Substitutions in a minibinder against bacterial cytochrome c

The target is a bacterial cytochrome c, from a family of heme proteins known for electron transfer. The modelled site combines helices and loops from the middle of its chain with its C-terminal segment.

Target sequence: MNKSAWLFAGLMAAGPALAAEVDYHTDIRPILEKHCIGCHGPSSPNYGEFMEHKDKFTKANKGPRMDGYETLIFYIAWPDTGALMRRLDDGKHTKDGKPGNMYERLGNSDEERQKNLALIKAWVGEDAWILKRKGDITKEELLKIKAKY

Starting 68-residue minibinder: METVETIVKEVSNMTYEEKKEFLKKMKKGLLAAMKYIRKNEGEEAEREPGDTFNALAKGLGIDELMID

Structure prediction before any mutation:
């Protein structure tokens, strides 16, 4: 039986918890490949290169590279703490109630975007979906990050 | 530093060569980030990301990739 059928048919499979921990390779990588890699893939700059020449890359429709686990965590944990959460949030945790600027990239409908967001939140850690920046986040909050490989 | 232990745990099942490649890719991006941080925030602000990477490299047993 396939885990993807469970995700789509959740009401029909509301039996025992099938909460296998969300991991990068099974659950997150497909989302990145479908929705993010066009602007954040192998041809995109590393974080520092992007920040140094932000206007150049933005004009070329390139964001910072995050096409692997080793670069995606730059925007969760360090050096750009919380950036992933701030950019993908649907507005429920933002101060102004507006979605992050990348929320719309998670899908072609709100239903698809919400499904993908829920997976990413579970992957980061539900208790670690924290929009704070490096200077404001606590050690206790950082320890809640799961980011299972 | 707090997230170093989490990442070490999550990638602990990688082979030595996979850990090495993981660290090389991370180091490349981080060195560029540290250069930007040094230029815009000063030398002291640059230390944290460097120290964090070095703790990760040490935790994965690949000391030869440490910065400085």
């Amino acid at each position: 039986m396939n885990k993807s059928a469970w995700l789509f048919a959740g009401l029909m499979a509301a039996g025992p918890a099938l909460a296998a921990e969300v991991d990068y390779h099974t659950d997150i990588r497909p989302i990145l490949e479908k929705h993010c890699i066009g602007c954040h893939g192998p041809s995109s700059p590393n974080y520092g290169e992007f920040m140094e020449h932000k206007d150049k890359f933005t004009k070329a429709n390139k964001g910072p590279r995050m096409d692997g686990y080793e670069t995606l965590i730059f925007y969760i944990a360090w050096p750009d703490t919380g950036a992933l959460m701030r950019r993908l949030d649907d507005g429920k945790h933002t101060k102004d109630g507006k979605p992050g600027n990348m929320y719309e990239r998670l899908g072609n409908s709100d239903e698809e975007r919400q499904k993908n967001l829920a997976l990413i939140k579970a992957w980061v850690g539900e208790d670690a979906w924290i929009l704070k920046r490096k200077g404001d986040i606590t050690k206790e909050e950082l320890l809640k990050i799961k980011a299972k490989y | 530093m707090e997230t170093v232990e989490t990442i070490v745990k999550e990638v602990s099942n990688m082979t030595y060569e996979e850990k090495k490649e993981f660290l090389k890719k991370m180091k490349k991006g981080l060195l560029a980030a540290m250069k930007y941080i040094r230029k815009n925030e000063g030398e002291e602000a640059e230390r944290e990301p460097g120290d964090t990477f070095n703790a990760l490299a040490k935790g994965l047993g690949i000391d030869e990739l440490m910065i400085d």

All structures and changes in binding described here are computed, not measured. Each variant is made from, and compared with, the best design so far, called the working design.

The first variant is I7Y + A33L. Binder I7, in helix 1, rests on target I73, and binder A33, in helix 2, on target Y47. The pair is predicted to render the binder less sticky toward the target. No reliable pose emerges, so crowding by either larger side chain is only a guess.

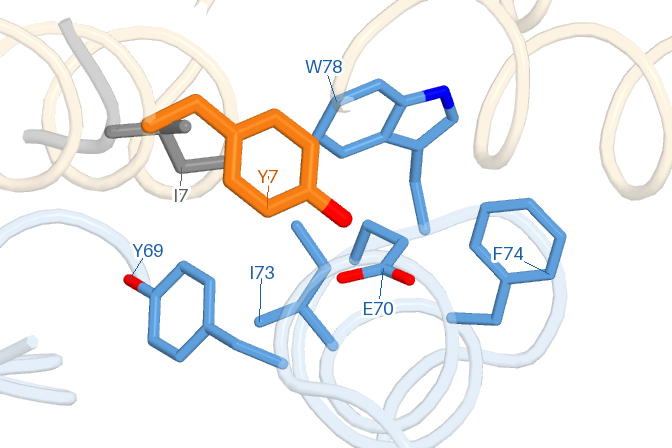
I7Y is overlaid on the earlier design's pose near target I73, F74 and W78, with the old side chain gray, the new one orange and target residues blue. These views use one predicted model apiece and draw its polar contacts as dashes; the text goes by what most predictions agree on, which may be fewer bonds.

T6E replaces a helix 1 threonine that grazes target I145 and K146. We would expect binding to be much weaker than the working design's. The variant cannot be placed with confidence, and contacts offer no explanation.

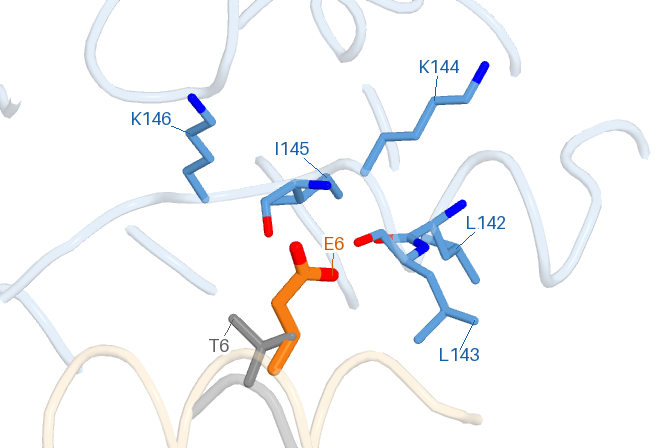
T6E is shown with target L142, I145 and K146.

E10A shortens a helix 1 glutamate that lies against target K148 and hydrogen-bonds to the backbone of target Y149. Predicted recognition of the target is greatly improved, and this becomes the working design. The alanine makes a backbone-to-backbone hydrogen bond with target Y149. Binder T3, E5 and T6 gain contacts with target W78, L143 and L142, respectively, although helix 2 loses some, including a salt bridge to target E70. Removing the carboxylate may let helix 1 settle more favorably.

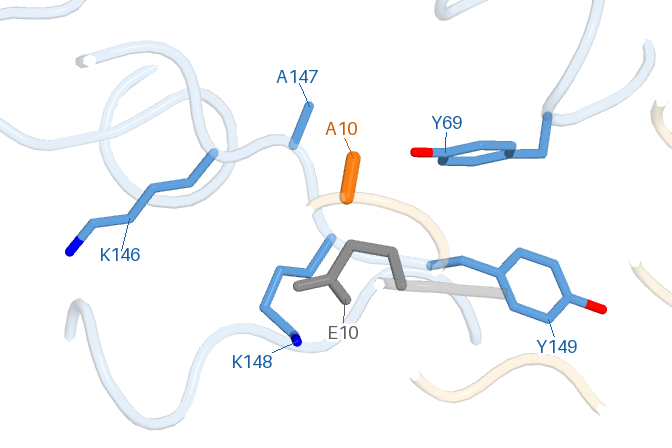
E10A is shown with target A147, K148 and Y149.

E2K reverses a charge at the start of helix 1, against target K139 and L143. The computed outcome is no real change in binding. Lysine keeps both contacts, suggesting that charge matters little here.

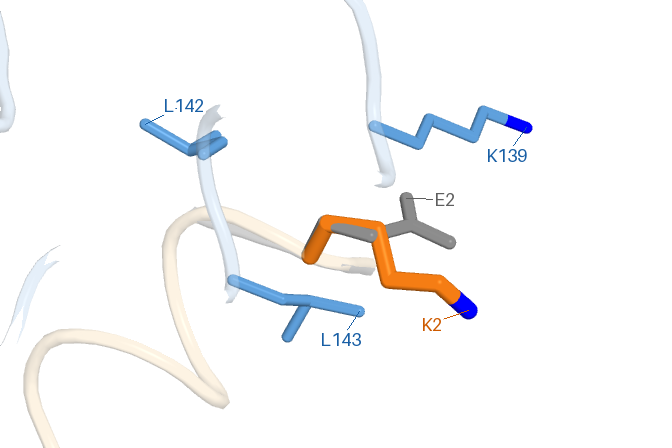
E2K is shown with target K139, L142 and L143.

A10M + A32S alters the alanine bonded to the backbone of target Y149 and a helix 2 alanine that brushes target N46 and G48. The prediction is an improvement, and both substitutions are carried forward. Binder M10 keeps the backbone bond and reaches target I73, A77 and A147, a nonpolar patch suited to its flexible, hydrophobic side chain. Binder S32 touches target N46 and hydrogen-bonds to the backbone of target G48. Either substitution, or both, could account for the gain.

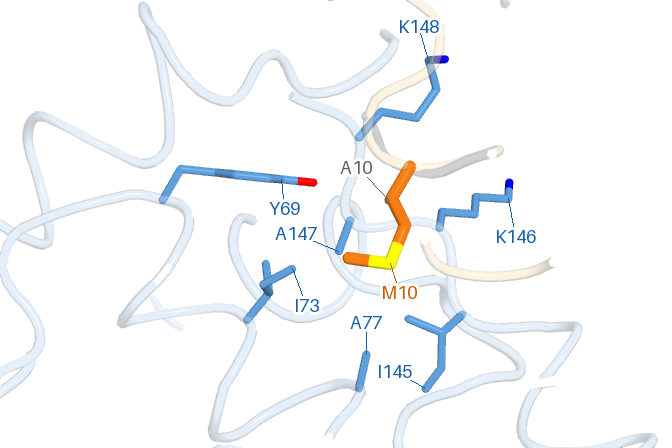
A10M is shown with target I73, A77 and A147.

M14L + L30Y changes a loop methionine lying on target Y69 and Y149 and a helix 2 leucine lying on target W78. In the model, this makes the binder far less sticky. Binder L14 loses target Y69, while binder Y30 touches target W78 and P79. Hydrogen bonds from binder K9 and N13 to the target's C-terminus also disappear. A loosened hold on that end or an ill-fitting ring could be responsible; the two effects are not separated.

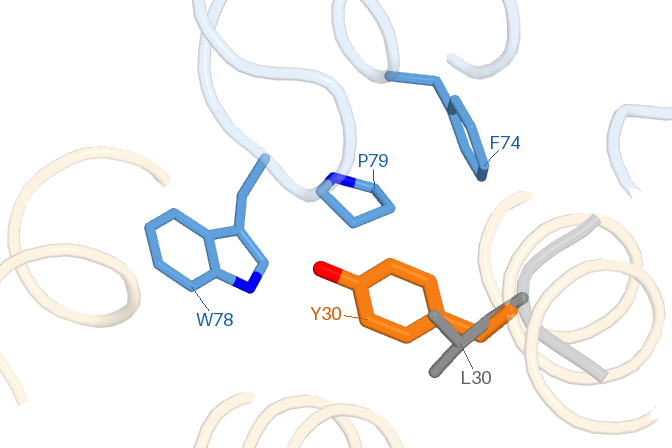
L30Y is shown with target F74, W78 and P79.

Y36E replaces a helix 2 ring that covers target G48, M51 and E52. Binding is expected to be weaker than the working design's. Glutamate still touches target M51 and E52 but loses target G48 and brings two negative charges together. Repulsion from target E52 and reduced packing are the likely costs.

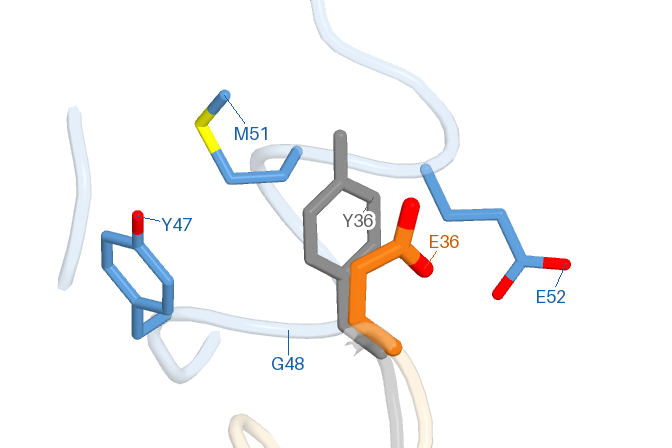
Y36E is shown with target G48, M51 and E52.

E2D shortens the helix 1 acid beside target K139 and L143. Modelled recognition is about equal to the working design's. Aspartate forms a salt bridge with target K139 but no longer reaches target L143, changes that may offset each other.

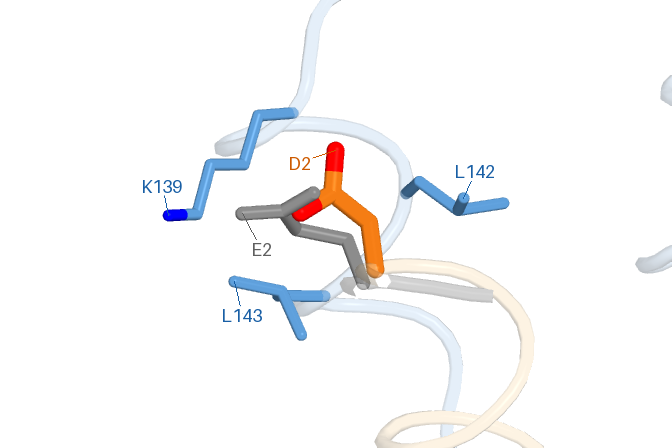
E2D is shown with target K139, L142 and L143.

K9W replaces a helix 1 lysine that has a backbone hydrogen bond with target K148. The predicted outcome is essentially unchanged binding. The bond persists, and the indole leans on target K146 and K148. Packing against these flexible lysines apparently adds little.

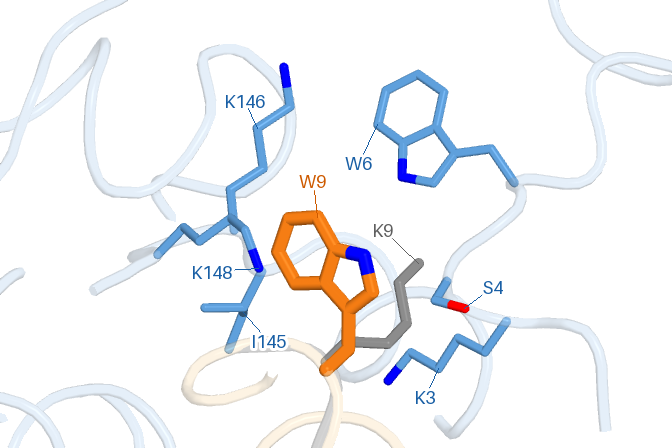
K9W is shown with target I145, K146 and K148.

M26L exchanges a helix 2 methionine that contacts target I73 and W78. The change is computed to be neutral. Leucine only skims target E70, F74 and W78, so close packing at this position seems dispensable.

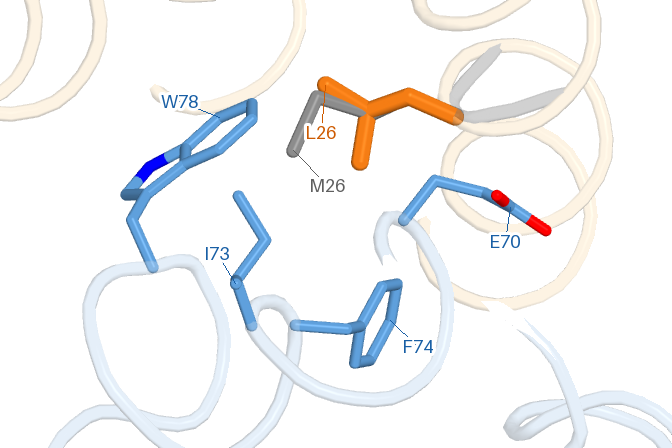
M26L is shown with target E70, I73, F74 and W78.

G29N adds a side chain where helix 2 makes only glancing contact with target N46 and F74. It is predicted to render the binder stickier and joins the working design. Asparagine hydrogen-bonds to the backbone of target Y47 and rests on target F74, although binder S32 loses its contact with target N46. The amide probably fills space left by glycine while satisfying a backbone polar group.

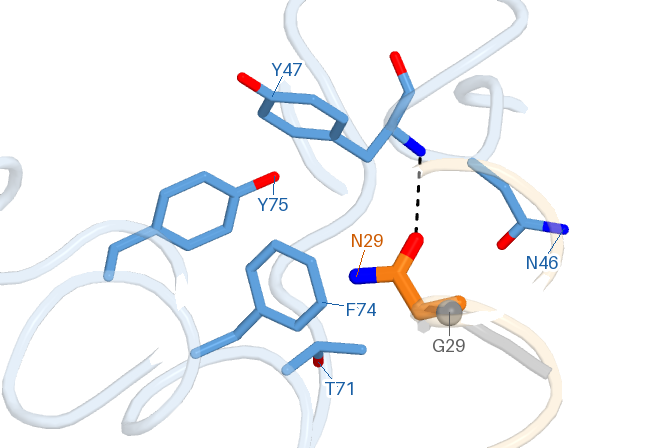
G29N is shown with target N46, Y47 and F74.

L30F + F53H alters the leucine now seated on target W78 and P79 and a helix 3 phenylalanine at the edge of target W78. We would expect much weaker binding than the working design's. Binder F30 retains only target W78, binder H53 has no stable target contact, and binder N29 and S32 lose their bonds to the target backbone. A ring at position 30 may displace helix 2, which would fit both aromatic variants, but each carries a second substitution.

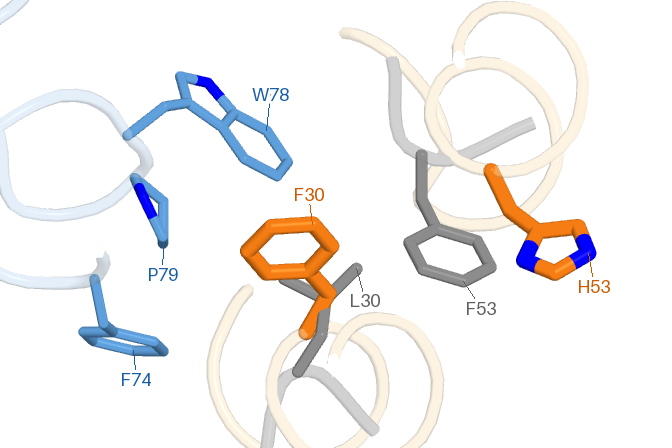
L30F + F53H is shown with target F74, W78 and P79.

S32Y enlarges the helix 2 serine bonded to the backbone of target G48. Predicted recognition is poorer than in the working design. Tyrosine lies against target N46 without making that bond, and binder N29 loses its bond to target Y47. The ring is probably too bulky for the close approach these bonds need.

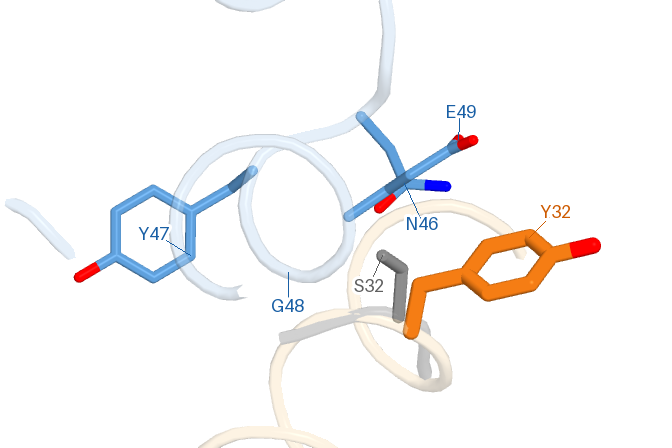
S32Y is shown with target N46, Y47 and G48.

K39H replaces a helix 2 lysine that forms a salt bridge with target E52. The computed outcome is no appreciable change in binding. Histidine hydrogen-bonds to the same glutamate, as does binder N40, perhaps compensating for the lost ion pair.

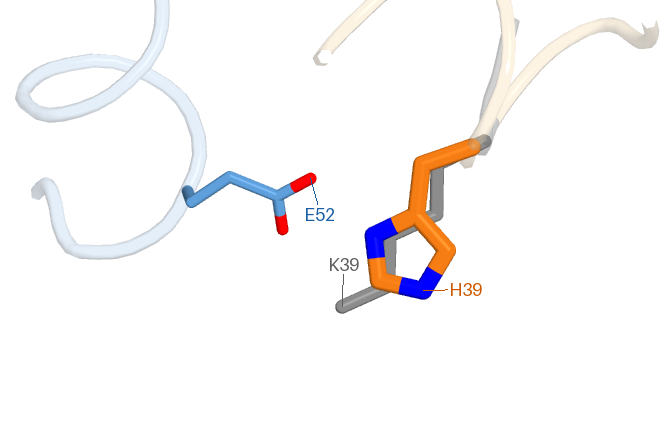
K39H is shown with target E52.

Y36F removes the hydroxyl from the helix 2 ring over target G48, M51 and E52. The prediction is a neutral change. Phenylalanine preserves these contacts, which, together with the glutamate result, suggests that the ring matters more than its hydroxyl.

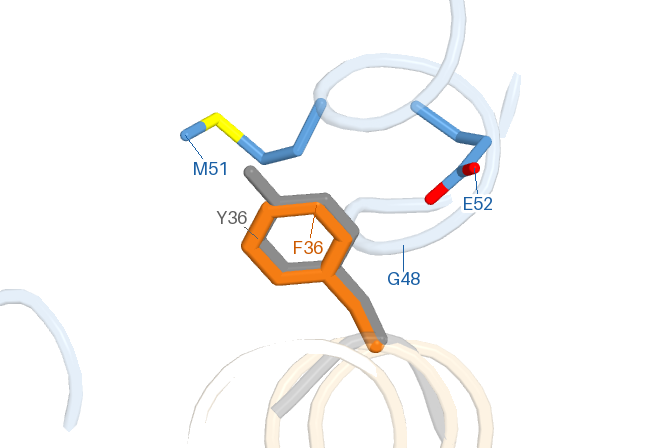
Y36F is shown with target G48, M51 and E52.

E18W replaces a helix 2 glutamate that scarcely reaches target Y149. In the model, it leaves the binder less sticky. Tryptophan contacts target Y69 and Y149 and hydrogen-bonds to the latter, but binder K9 loses its bond to target K148, and binder M10 trades target A77 for I145. The indole may gain its contacts by shifting helix 1 unfavorably.

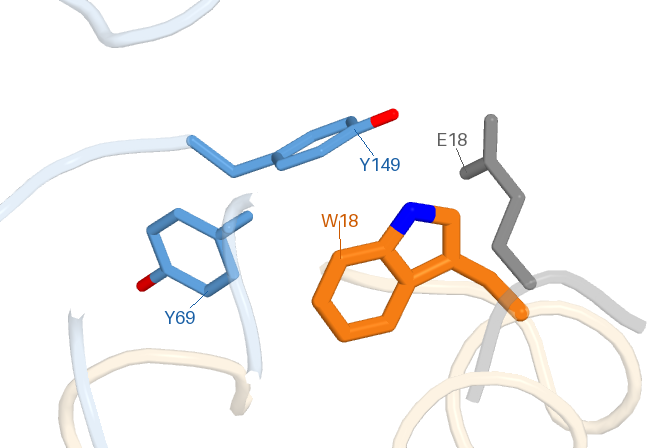
E18W is shown with target Y69 and Y149.

The best design overall carries E10M + G29N + A32S relative to the start. Its interface is confidently modelled, and its predicted binding is much stronger than the starting design's.

Final sequence: METVETIVKMVSNMTYEEKKEFLKKMKKNLLSAMKYIRKNEGEEAEREPGDTFNALAKGLGIDELMID

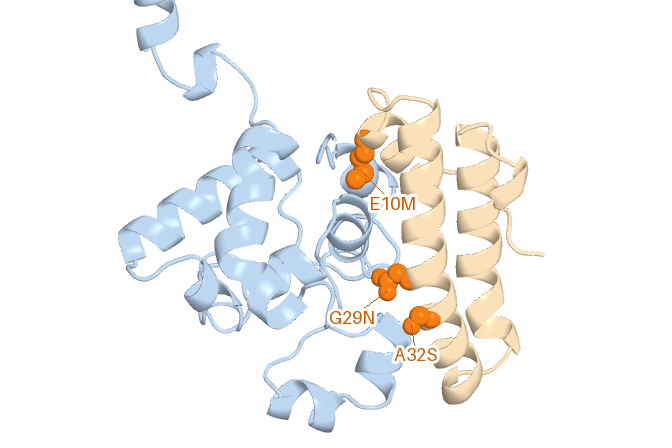
The final complex is shown with the target pale blue, the binder pale orange and the side chains that differ from the start as orange spheres.

The predictions favor a binder that holds the target's C-terminal segment with helix 1 and the region around target Y47 with helix 2. At binder position 10 they prefer a nonpolar residue to glutamate, with methionine reaching target I73, A77 and A147. Along helix 2 they favor asparagine at 29 and a small residue such as serine at 32, both bonding to the target backbone, and an aromatic ring at 36. Binder T6, I7, M14, L30 and A33 are best retained, although only T6 is tested alone. Binder positions 2, 9, 26 and 39 tolerate the substitutions tried without predicted benefit. The predictions disfavor glutamate at binder positions 6 and 36, and bulky rings at 18, 32 and possibly 30.